# Side-chain chemistry at a nanobody interface with a UrcA family protein

Binding a site built from strands, helices and loops means satisfying polar backbone groups, covering nonpolar surface and accommodating charged side chains all at once. A nanobody (VHH) faces this problem on its target here, a UrcA family protein from Pseudomonadota, of which the sequence shown may be one domain. All structures and effects on binding are a prediction model's estimates, presumably reasonable but not measured.

Target sequence: MILSLILAFAVQEAPQDELNIEVVGRRLAAISATVSQGAGGKLGCALSETSGYAKLDEQLCRTATACVRKGARDSAGVKACIDKRKPALLADFKRSWRTGQ

Starting nanobody: EVQLLESGGGEVQPGGSLRLSCAASGFIIRKDLVSWYRQAPGKQREWVSHIAKSGSTGYAESVKGRFTISRDNAKNTLYLQMSSLRAEDTAVYYCARLKEGKWFIPLVWGQGTLVTVKP

Computed backbone of the complex, before any changes:
């Protein structure tokens, strides 16, 4: 009785969640961000594509603009700074996925 | 259903000009954040220009002073006037509707139109 329910739940939930997270991880690795300075010195951010998740996209742009504020001054420096932070962004996404946020 | 259809691409000589058009349906261009992106062969898609609901515009540094974004609200159409074209401007150009907000996050793409600047 309990054994049958556990087996069905475990097989369907765990492998699907890991596949979804892996897809998002590959997508996140491929996204680039362009940071620009607008009127009044406000930083803007444009993504090359969406991750498919609004909160992750917003965090990626917050990371990109934070990278420029910390002194990344060209596209290569911004990319390197963002790439160092992508594992943390994915980890935060995994937490949100597992808690249903 | 939201749709975007680009046109006006073609072959031009260096220093030449082209005007791209993007006909929108399923939303009102004046009420949204809309943008041009481009993708050169072997490169990632990159932001080129945007126009906000307010009419405020922005441009990538590589195109400032050469490209002008505009819209015709009566025709629900976005334009990109390109001048002083260079070989590095060769790309497929995409019209995009962006998520409302302060970040430029493309949600809907057109099919793209090819611009080739011949050597």

Numbering is sequential along each chain and follows no antibody scheme. Every change is made in the nanobody, and each variant is compared with the parent sequence, the best design up to that point.

In the starting complex, the nanobody's CDR3 loop lies against a target strand and a neighbouring helix. From the framework, Tyr37 hydrogen-bonds to the backbone of target Leu47, Gln44 bonds to target Ser32 and the Ala30 backbone, and Trp47 rests against target Ser36 and Ala46.

## 1. Trp103→Asn

Trp103→Asn, in CDR3, is predicted to be strongly deleterious. The parent's indole spans target Cys45 on the strand and Glu58, Cys61 and Thr65 on the helix. A small polar amide probably cannot cover this surface, and the model finds no reliable placement for the variant.

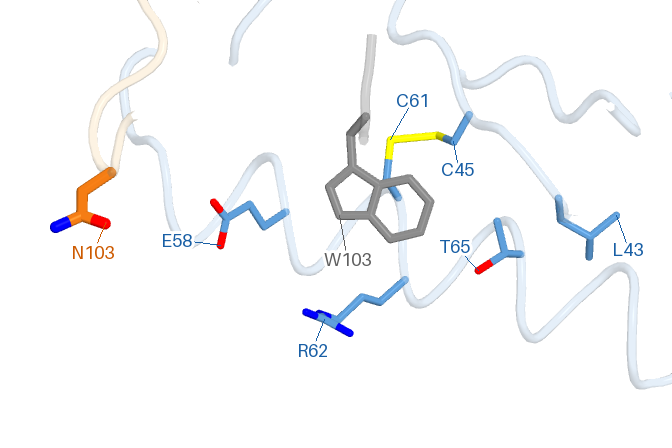
Trp103→Asn overlaid on the parent pose, with the old side chain gray, the new one orange, and target residues including Cys45, Glu58, Cys61 and Thr65 blue. In every panel, a dashed line is a polar contact in that particular model; the description keeps to bonds found in a majority of the models.

## 2. Trp103→Ser

With Trp103→Ser, the nanobody is predicted to bind more weakly. Serine still touches target Cys61 and hydrogen-bonds to the Asp57 backbone, but gives up the indole's other contacts. Elsewhere, nanobody Tyr37 settles against target Leu47 and Ser48, while nanobody Gln44 trades its bond to target Ser32 for one to the Ala29 backbone. These adjustments apparently fall short of replacing the ring.

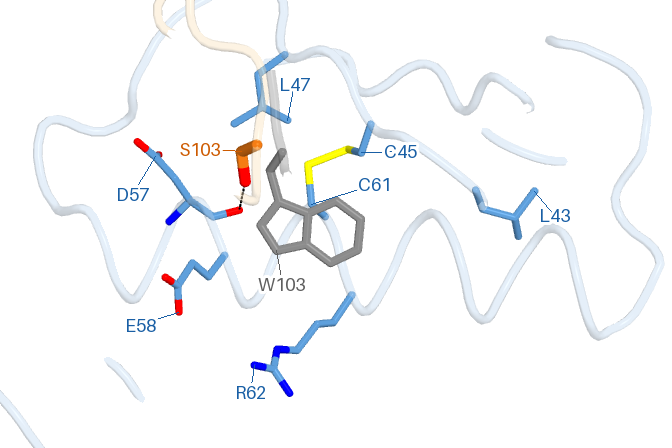
Trp103→Ser beside target Cys45, Asp57, Glu58 and Cys61.

## 3. Ile105→Val

Ile105→Val makes binding much less likely, by the model. This CDR3 isoleucine fits against target Leu47, Thr50 and Asp57. Valine keeps the β-branch and is only one carbon smaller, yet the complex becomes uncertain, suggesting that isoleucine's full reach matters.

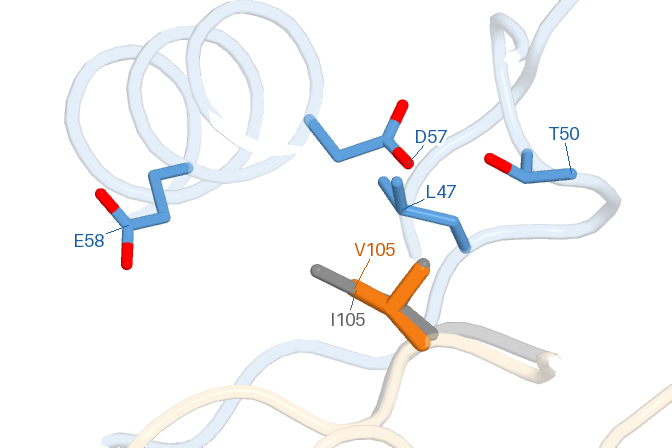
Ile105→Val with target Leu47, Thr50, Asp57 and Glu58.

## 4. Ile105→Leu

The Ile105→Leu change is predicted to be deleterious. Leucine offers target Leu47, Thr50 and Asp57 the same nonpolar volume, branched one carbon farther out, but yields no dependable binding geometry. Shape therefore seems to count alongside size.

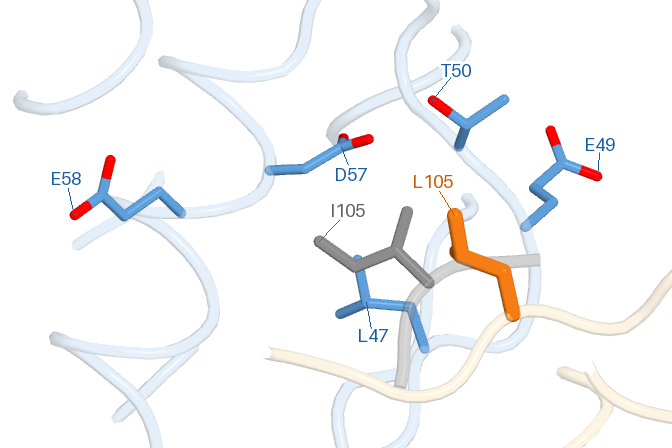
Ile105→Leu near target Leu47, Glu49, Thr50 and Asp57.

## 5. Phe104→Asn

For Phe104→Asn, in CDR3, the prediction is much weaker binding. Phenylalanine pairs its backbone with those of target Cys45 and Leu47 and lies over Cys45 and Ala46. Asparagine could in principle make the same backbone bonds, but the variant has no well-defined pose. The ring may help to seat the pairing and shield it from water.

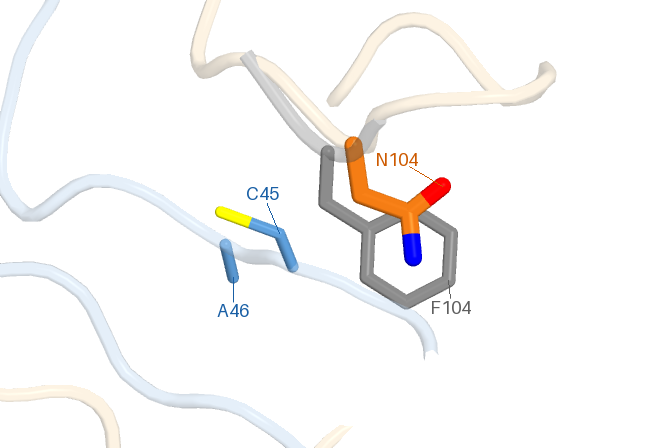
Phe104→Asn alongside target Cys45 and Ala46.

## 6. Trp103→Gly

The Trp103→Gly variant is far less likely to bind, according to the model. Glycine leaves no side chain to meet target Cys45, Glu58, Cys61 or Thr65, and no convincing complex emerges. Added loop flexibility may compound the loss of surface.

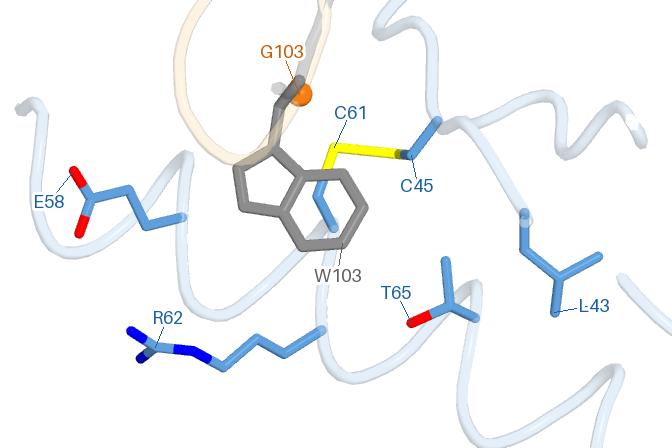
Trp103→Gly with target Cys45, Glu58, Cys61 and Thr65.

## 7. Trp103→Asp

Trp103→Asp is predicted to weaken binding. A short carboxylate is presumably a poor substitute for an indole bridging the target's strand and helix, and the variant cannot be placed with confidence. The contacts do not explain why it fares less badly than the similarly sized asparagine.

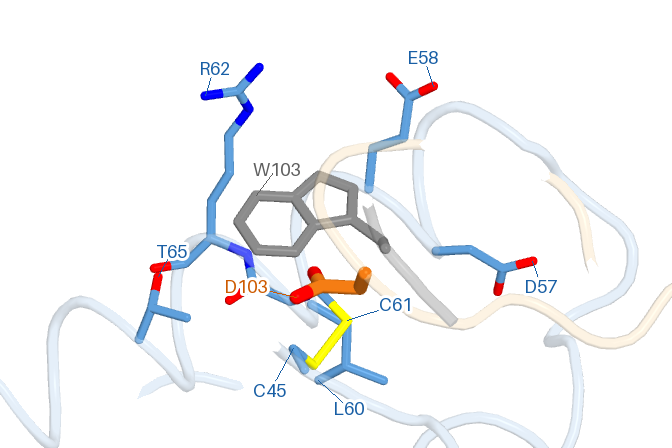
Trp103→Asp overlaid on the parent pose, near target Asp57, Glu58, Cys61 and Arg62.

## 8. Ile105→Arg

Introducing Ile105→Arg has a strongly deleterious predicted effect. Although target Asp57 offers an opposite charge nearby, the model settles on no clear arrangement. A long, charged side chain probably fits poorly where isoleucine meets target Leu47 and Thr50.

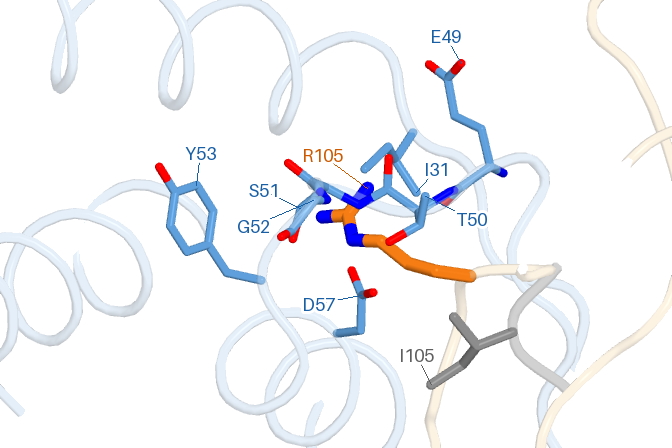
Ile105→Arg superimposed on the parent pose, with target Glu49, Thr50, Tyr53 and Asp57.

## 9. Pro106→Trp

With Pro106→Trp, binding is expected to be much weaker. This CDR3 proline sits against target Leu47 and Glu49, and its ring restricts the loop backbone. Tryptophan removes that restraint and adds bulk, either of which could account for the poorly defined complex.

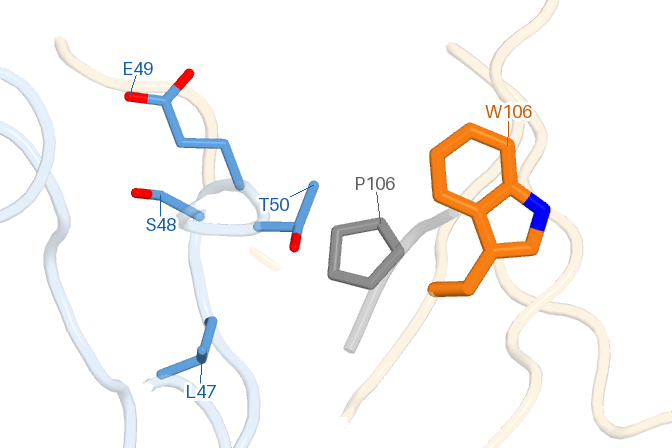
Pro106→Trp overlaid on the parent pose, beside target Leu47, Ser48, Glu49 and Thr50.

## 10. Phe104→Ile

Phe104→Ile lowers the modelled likelihood of binding. The variant's position on the target is uncertain, though the penalty is smaller than with asparagine. Nonpolar character may recover part of phenylalanine's contribution, with a flat ring still better suited to target Cys45 and Ala46.

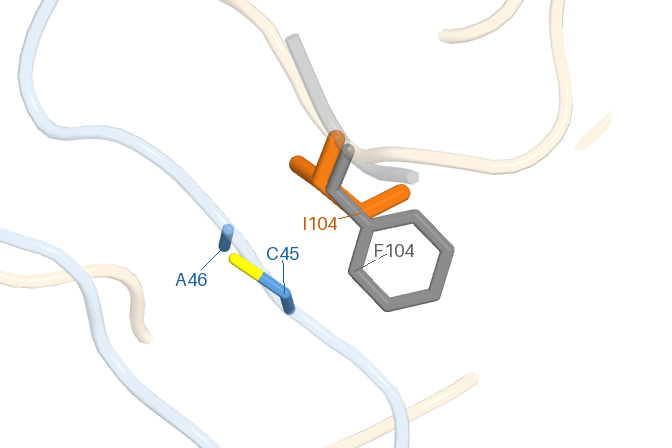
Phe104→Ile next to target Cys45 and Ala46.

## 11. Ile105→His

The Ile105→His variant is predicted to bind far more weakly. A flat, polar imidazole replaces the branched hydrocarbon against target Leu47, Thr50 and Asp57, and no trustworthy pose results. Together with valine, leucine and arginine, this points to a space closely matched to isoleucine.

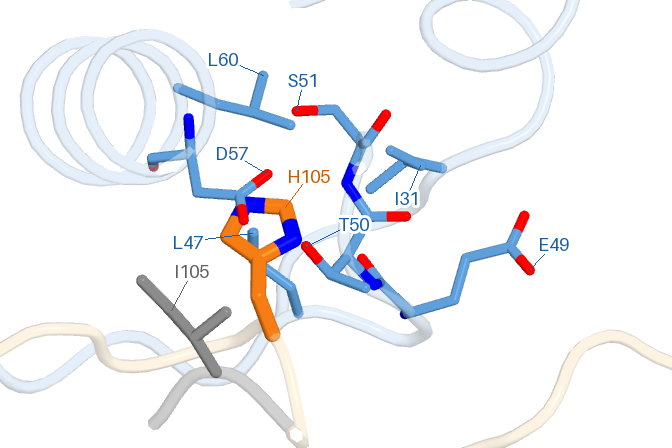
Ile105→His superimposed on the parent pose, with target Leu47, Thr50, Asp57 and Leu60.

## 12. Pro106→Asp

Pro106→Asp is computed to be highly deleterious. It would put a negative charge near target Glu49, although the complex is too uncertain to confirm repulsion. Since tryptophan also does badly, loss of proline's compact, rigid ring is a plausible common cause.

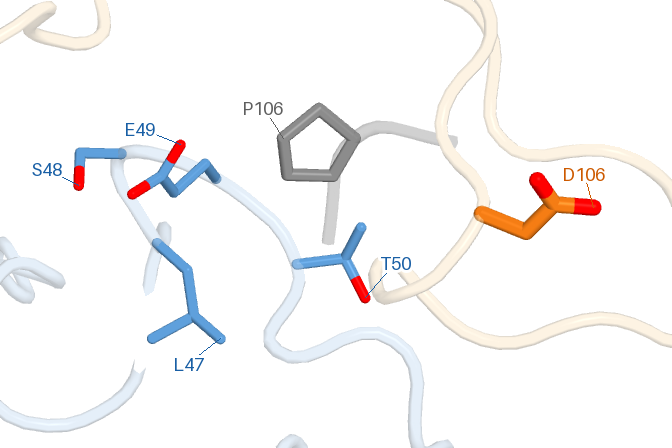
Pro106→Asp overlaid on the parent pose, near target Leu47, Ser48, Glu49 and Thr50.

## 13. Lys99→Arg

With Lys99→Arg, in CDR3, the nanobody is predicted to bind much more tightly. Lysine only grazes target Ala54, whereas arginine lies against it and forms a salt bridge with target Asp57. Both are positive, so the gain probably comes from the reach and hydrogen-bonding geometry of the guanidinium group. This variant replaces the starting design as the parent sequence.

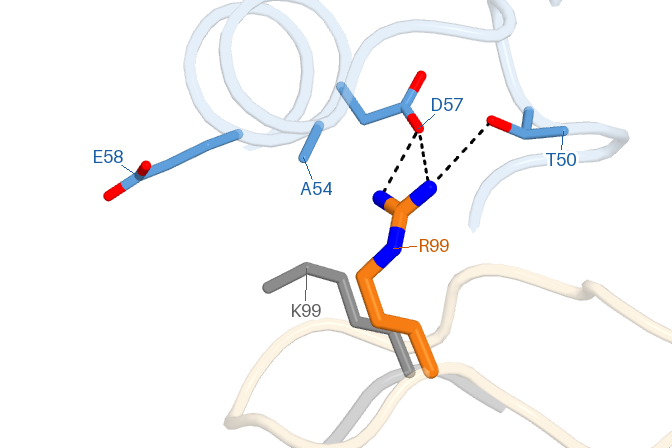
Lys99→Arg with target Thr50, Ala54, Asp57 and Glu58.

## 14. Arg99→Glu

Arg99→Glu leaves the nanobody far less likely to bind, by the model. Reversing the charge removes the salt-bridge partner of target Asp57 and probably introduces repulsion, and no reliable complex is obtained. Arg99 is retained.

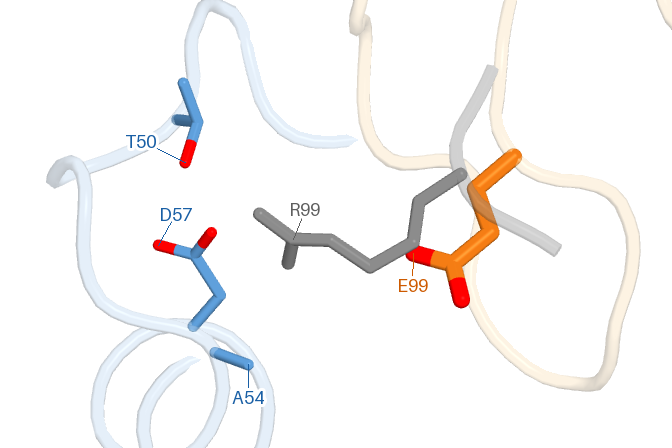
Arg99→Glu beside target Thr50, Ala54 and Asp57.

## 15. Trp103→Asn with Arg99

Trp103→Asn, now made in the Arg99 parent sequence, is again predicted to be strongly deleterious. Without the indole across target Cys45 and the helix, the binding mode is once more unresolved. Arg99 apparently cannot compensate for that packing.

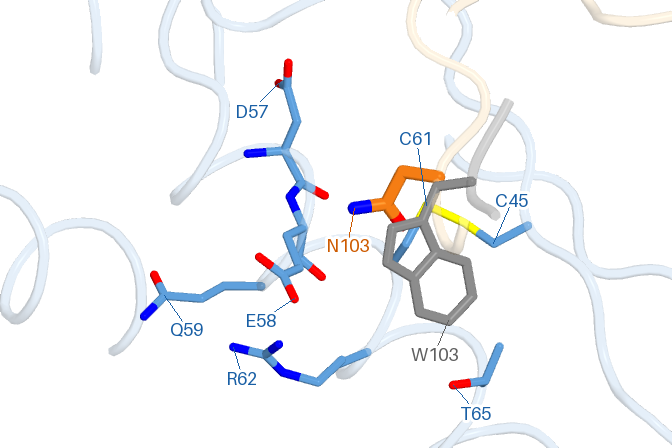
Trp103→Asn overlaid on the parent pose, with target Cys45, Asp57, Cys61 and Thr65.

## 16. Gly58→Tyr

Gly58→Tyr, in CDR2, is predicted to be strongly beneficial. Glycine makes no consistent contact, while tyrosine covers target strand residues Ser36, Gln37, Gly38 and Gly44. The target's glycines probably leave a flat, accessible surface that suits an aromatic ring.

Other nanobody residues also gain contacts: Gln44 hydrogen-bonds to target Ser48, Trp103 reaches target Arg62, and Phe104 meets target Gly44. This variant becomes the parent sequence.

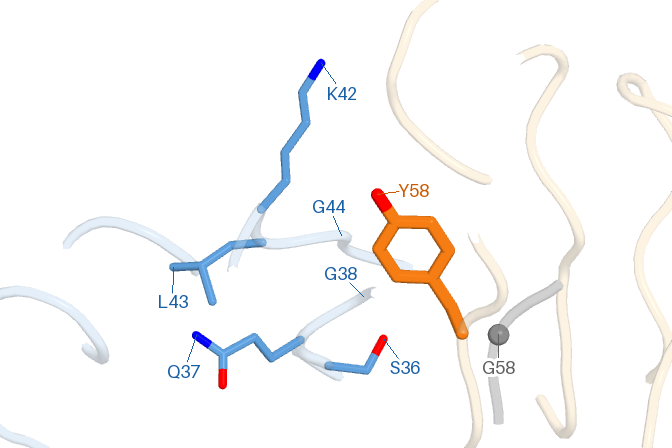
Gly58→Tyr alongside target Ser36, Gln37, Gly38 and Gly44.

## 17. Tyr58→Asp

For Tyr58→Asp, predicted binding is much weaker. Aspartate hydrogen-bonds to target Ser36, but the ring's packing disappears, as do the contacts that nanobody Gln44, Trp103 and Phe104 gain alongside tyrosine. Broad coverage seems more valuable here than this polar bond, and Tyr58 stays.

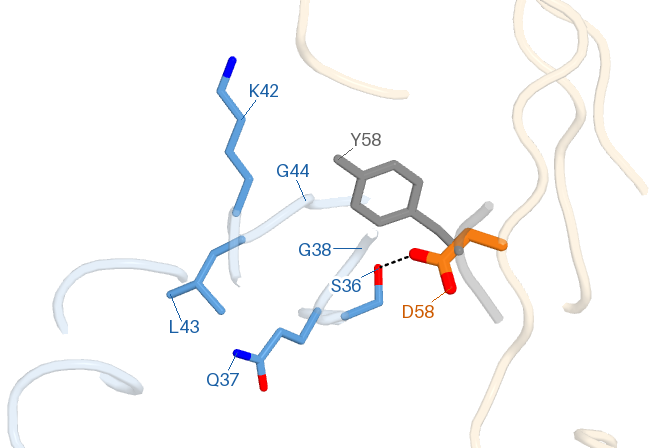
Tyr58→Asp with target Ser36, Gln37, Gly38 and Gly44.

## 18. Tyr59→Ala

The CDR2 change Tyr59→Ala is predicted to be about neutral. Either residue only brushes target Ser36, so this ring appears to add little to the interface despite adjoining nanobody Tyr58. The parent sequence keeps Tyr59.

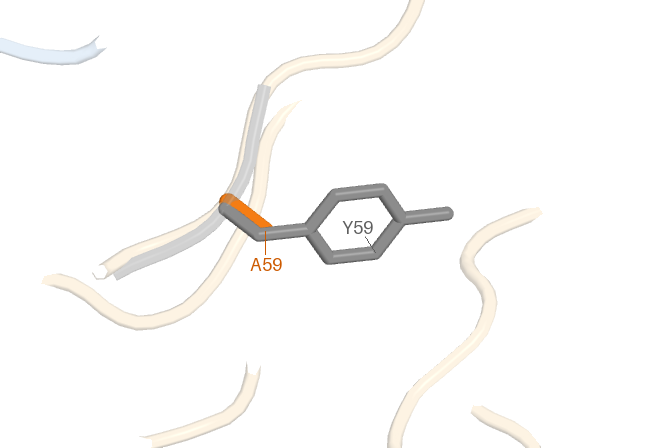
Tyr59→Ala, with no target residue near enough to be drawn.

## 19. Leu107→Asp

Leu107→Asp, in CDR3, sharply reduces the predicted likelihood of binding. Leucine leans on target Thr50, whereas aspartate holds no lasting contact. Nanobody Gln44 also loses its bonds to target Ser32 and Ser48, nanobody Tyr58 leaves target Gly44, and nanobody Lys102 comes near the like-charged target Arg62. Replacing this nonpolar contact with a charge may shift how the whole nanobody sits, and the change is not kept.

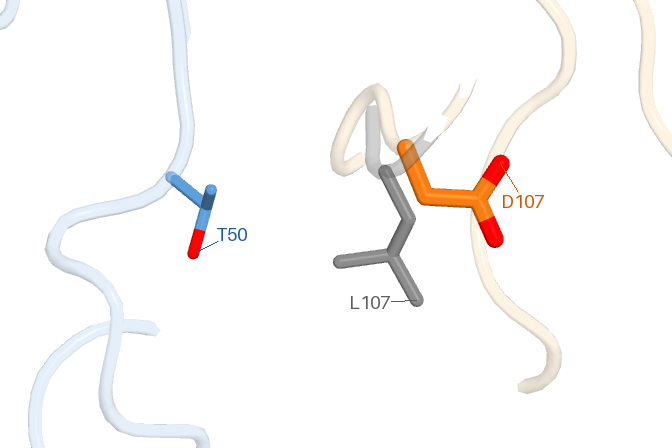
Leu107→Asp next to target Thr50.

## The resulting design and what the target favors

The best design overall carries Gly58→Tyr and Lys99→Arg. It is predicted to bind much more tightly than the start, with a confidently modelled interface.

Final nanobody: EVQLLESGGGEVQPGGSLRLSCAASGFIIRKDLVSWYRQAPGKQREWVSHIAKSGSTYYAESVKGRFTISRDNAKNTLYLQMSSLRAEDTAVYYCARLREGKWFIPLVWGQGTLVTVKP

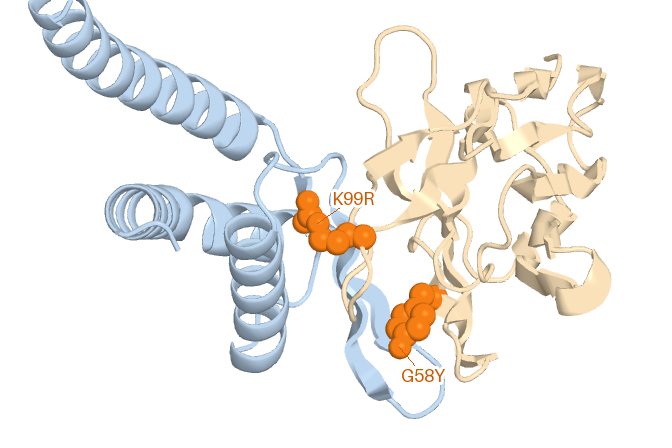
The whole final complex, with the target pale blue, the nanobody pale orange, and the changed side chains Tyr58 and Arg99 as orange spheres.

The predictions favor a CDR3 that pairs its backbone with target Cys45 and Leu47 and surrounds that pairing with closely fitted nonpolar side chains. In the nanobody, this means a broad indole at 103, an aromatic ring at 104, isoleucine in particular at 105, proline at 106 and a nonpolar residue such as leucine at 107. They also favor arginine at 99 to pair with target Asp57, and tyrosine at 58 to cover the target surface around Gly38 and Gly44. Framework Tyr37, Gln44 and Trp47 supply further contacts, though no variant tests them, and nanobody position 59 tolerates alanine.

The model disfavors small or polar replacements for the nanobody's rings at 58, 103 and 104, acidic residues at 99, 106 or 107, and tryptophan in place of Pro106. At Ile105, even conservative changes are predicted to weaken binding.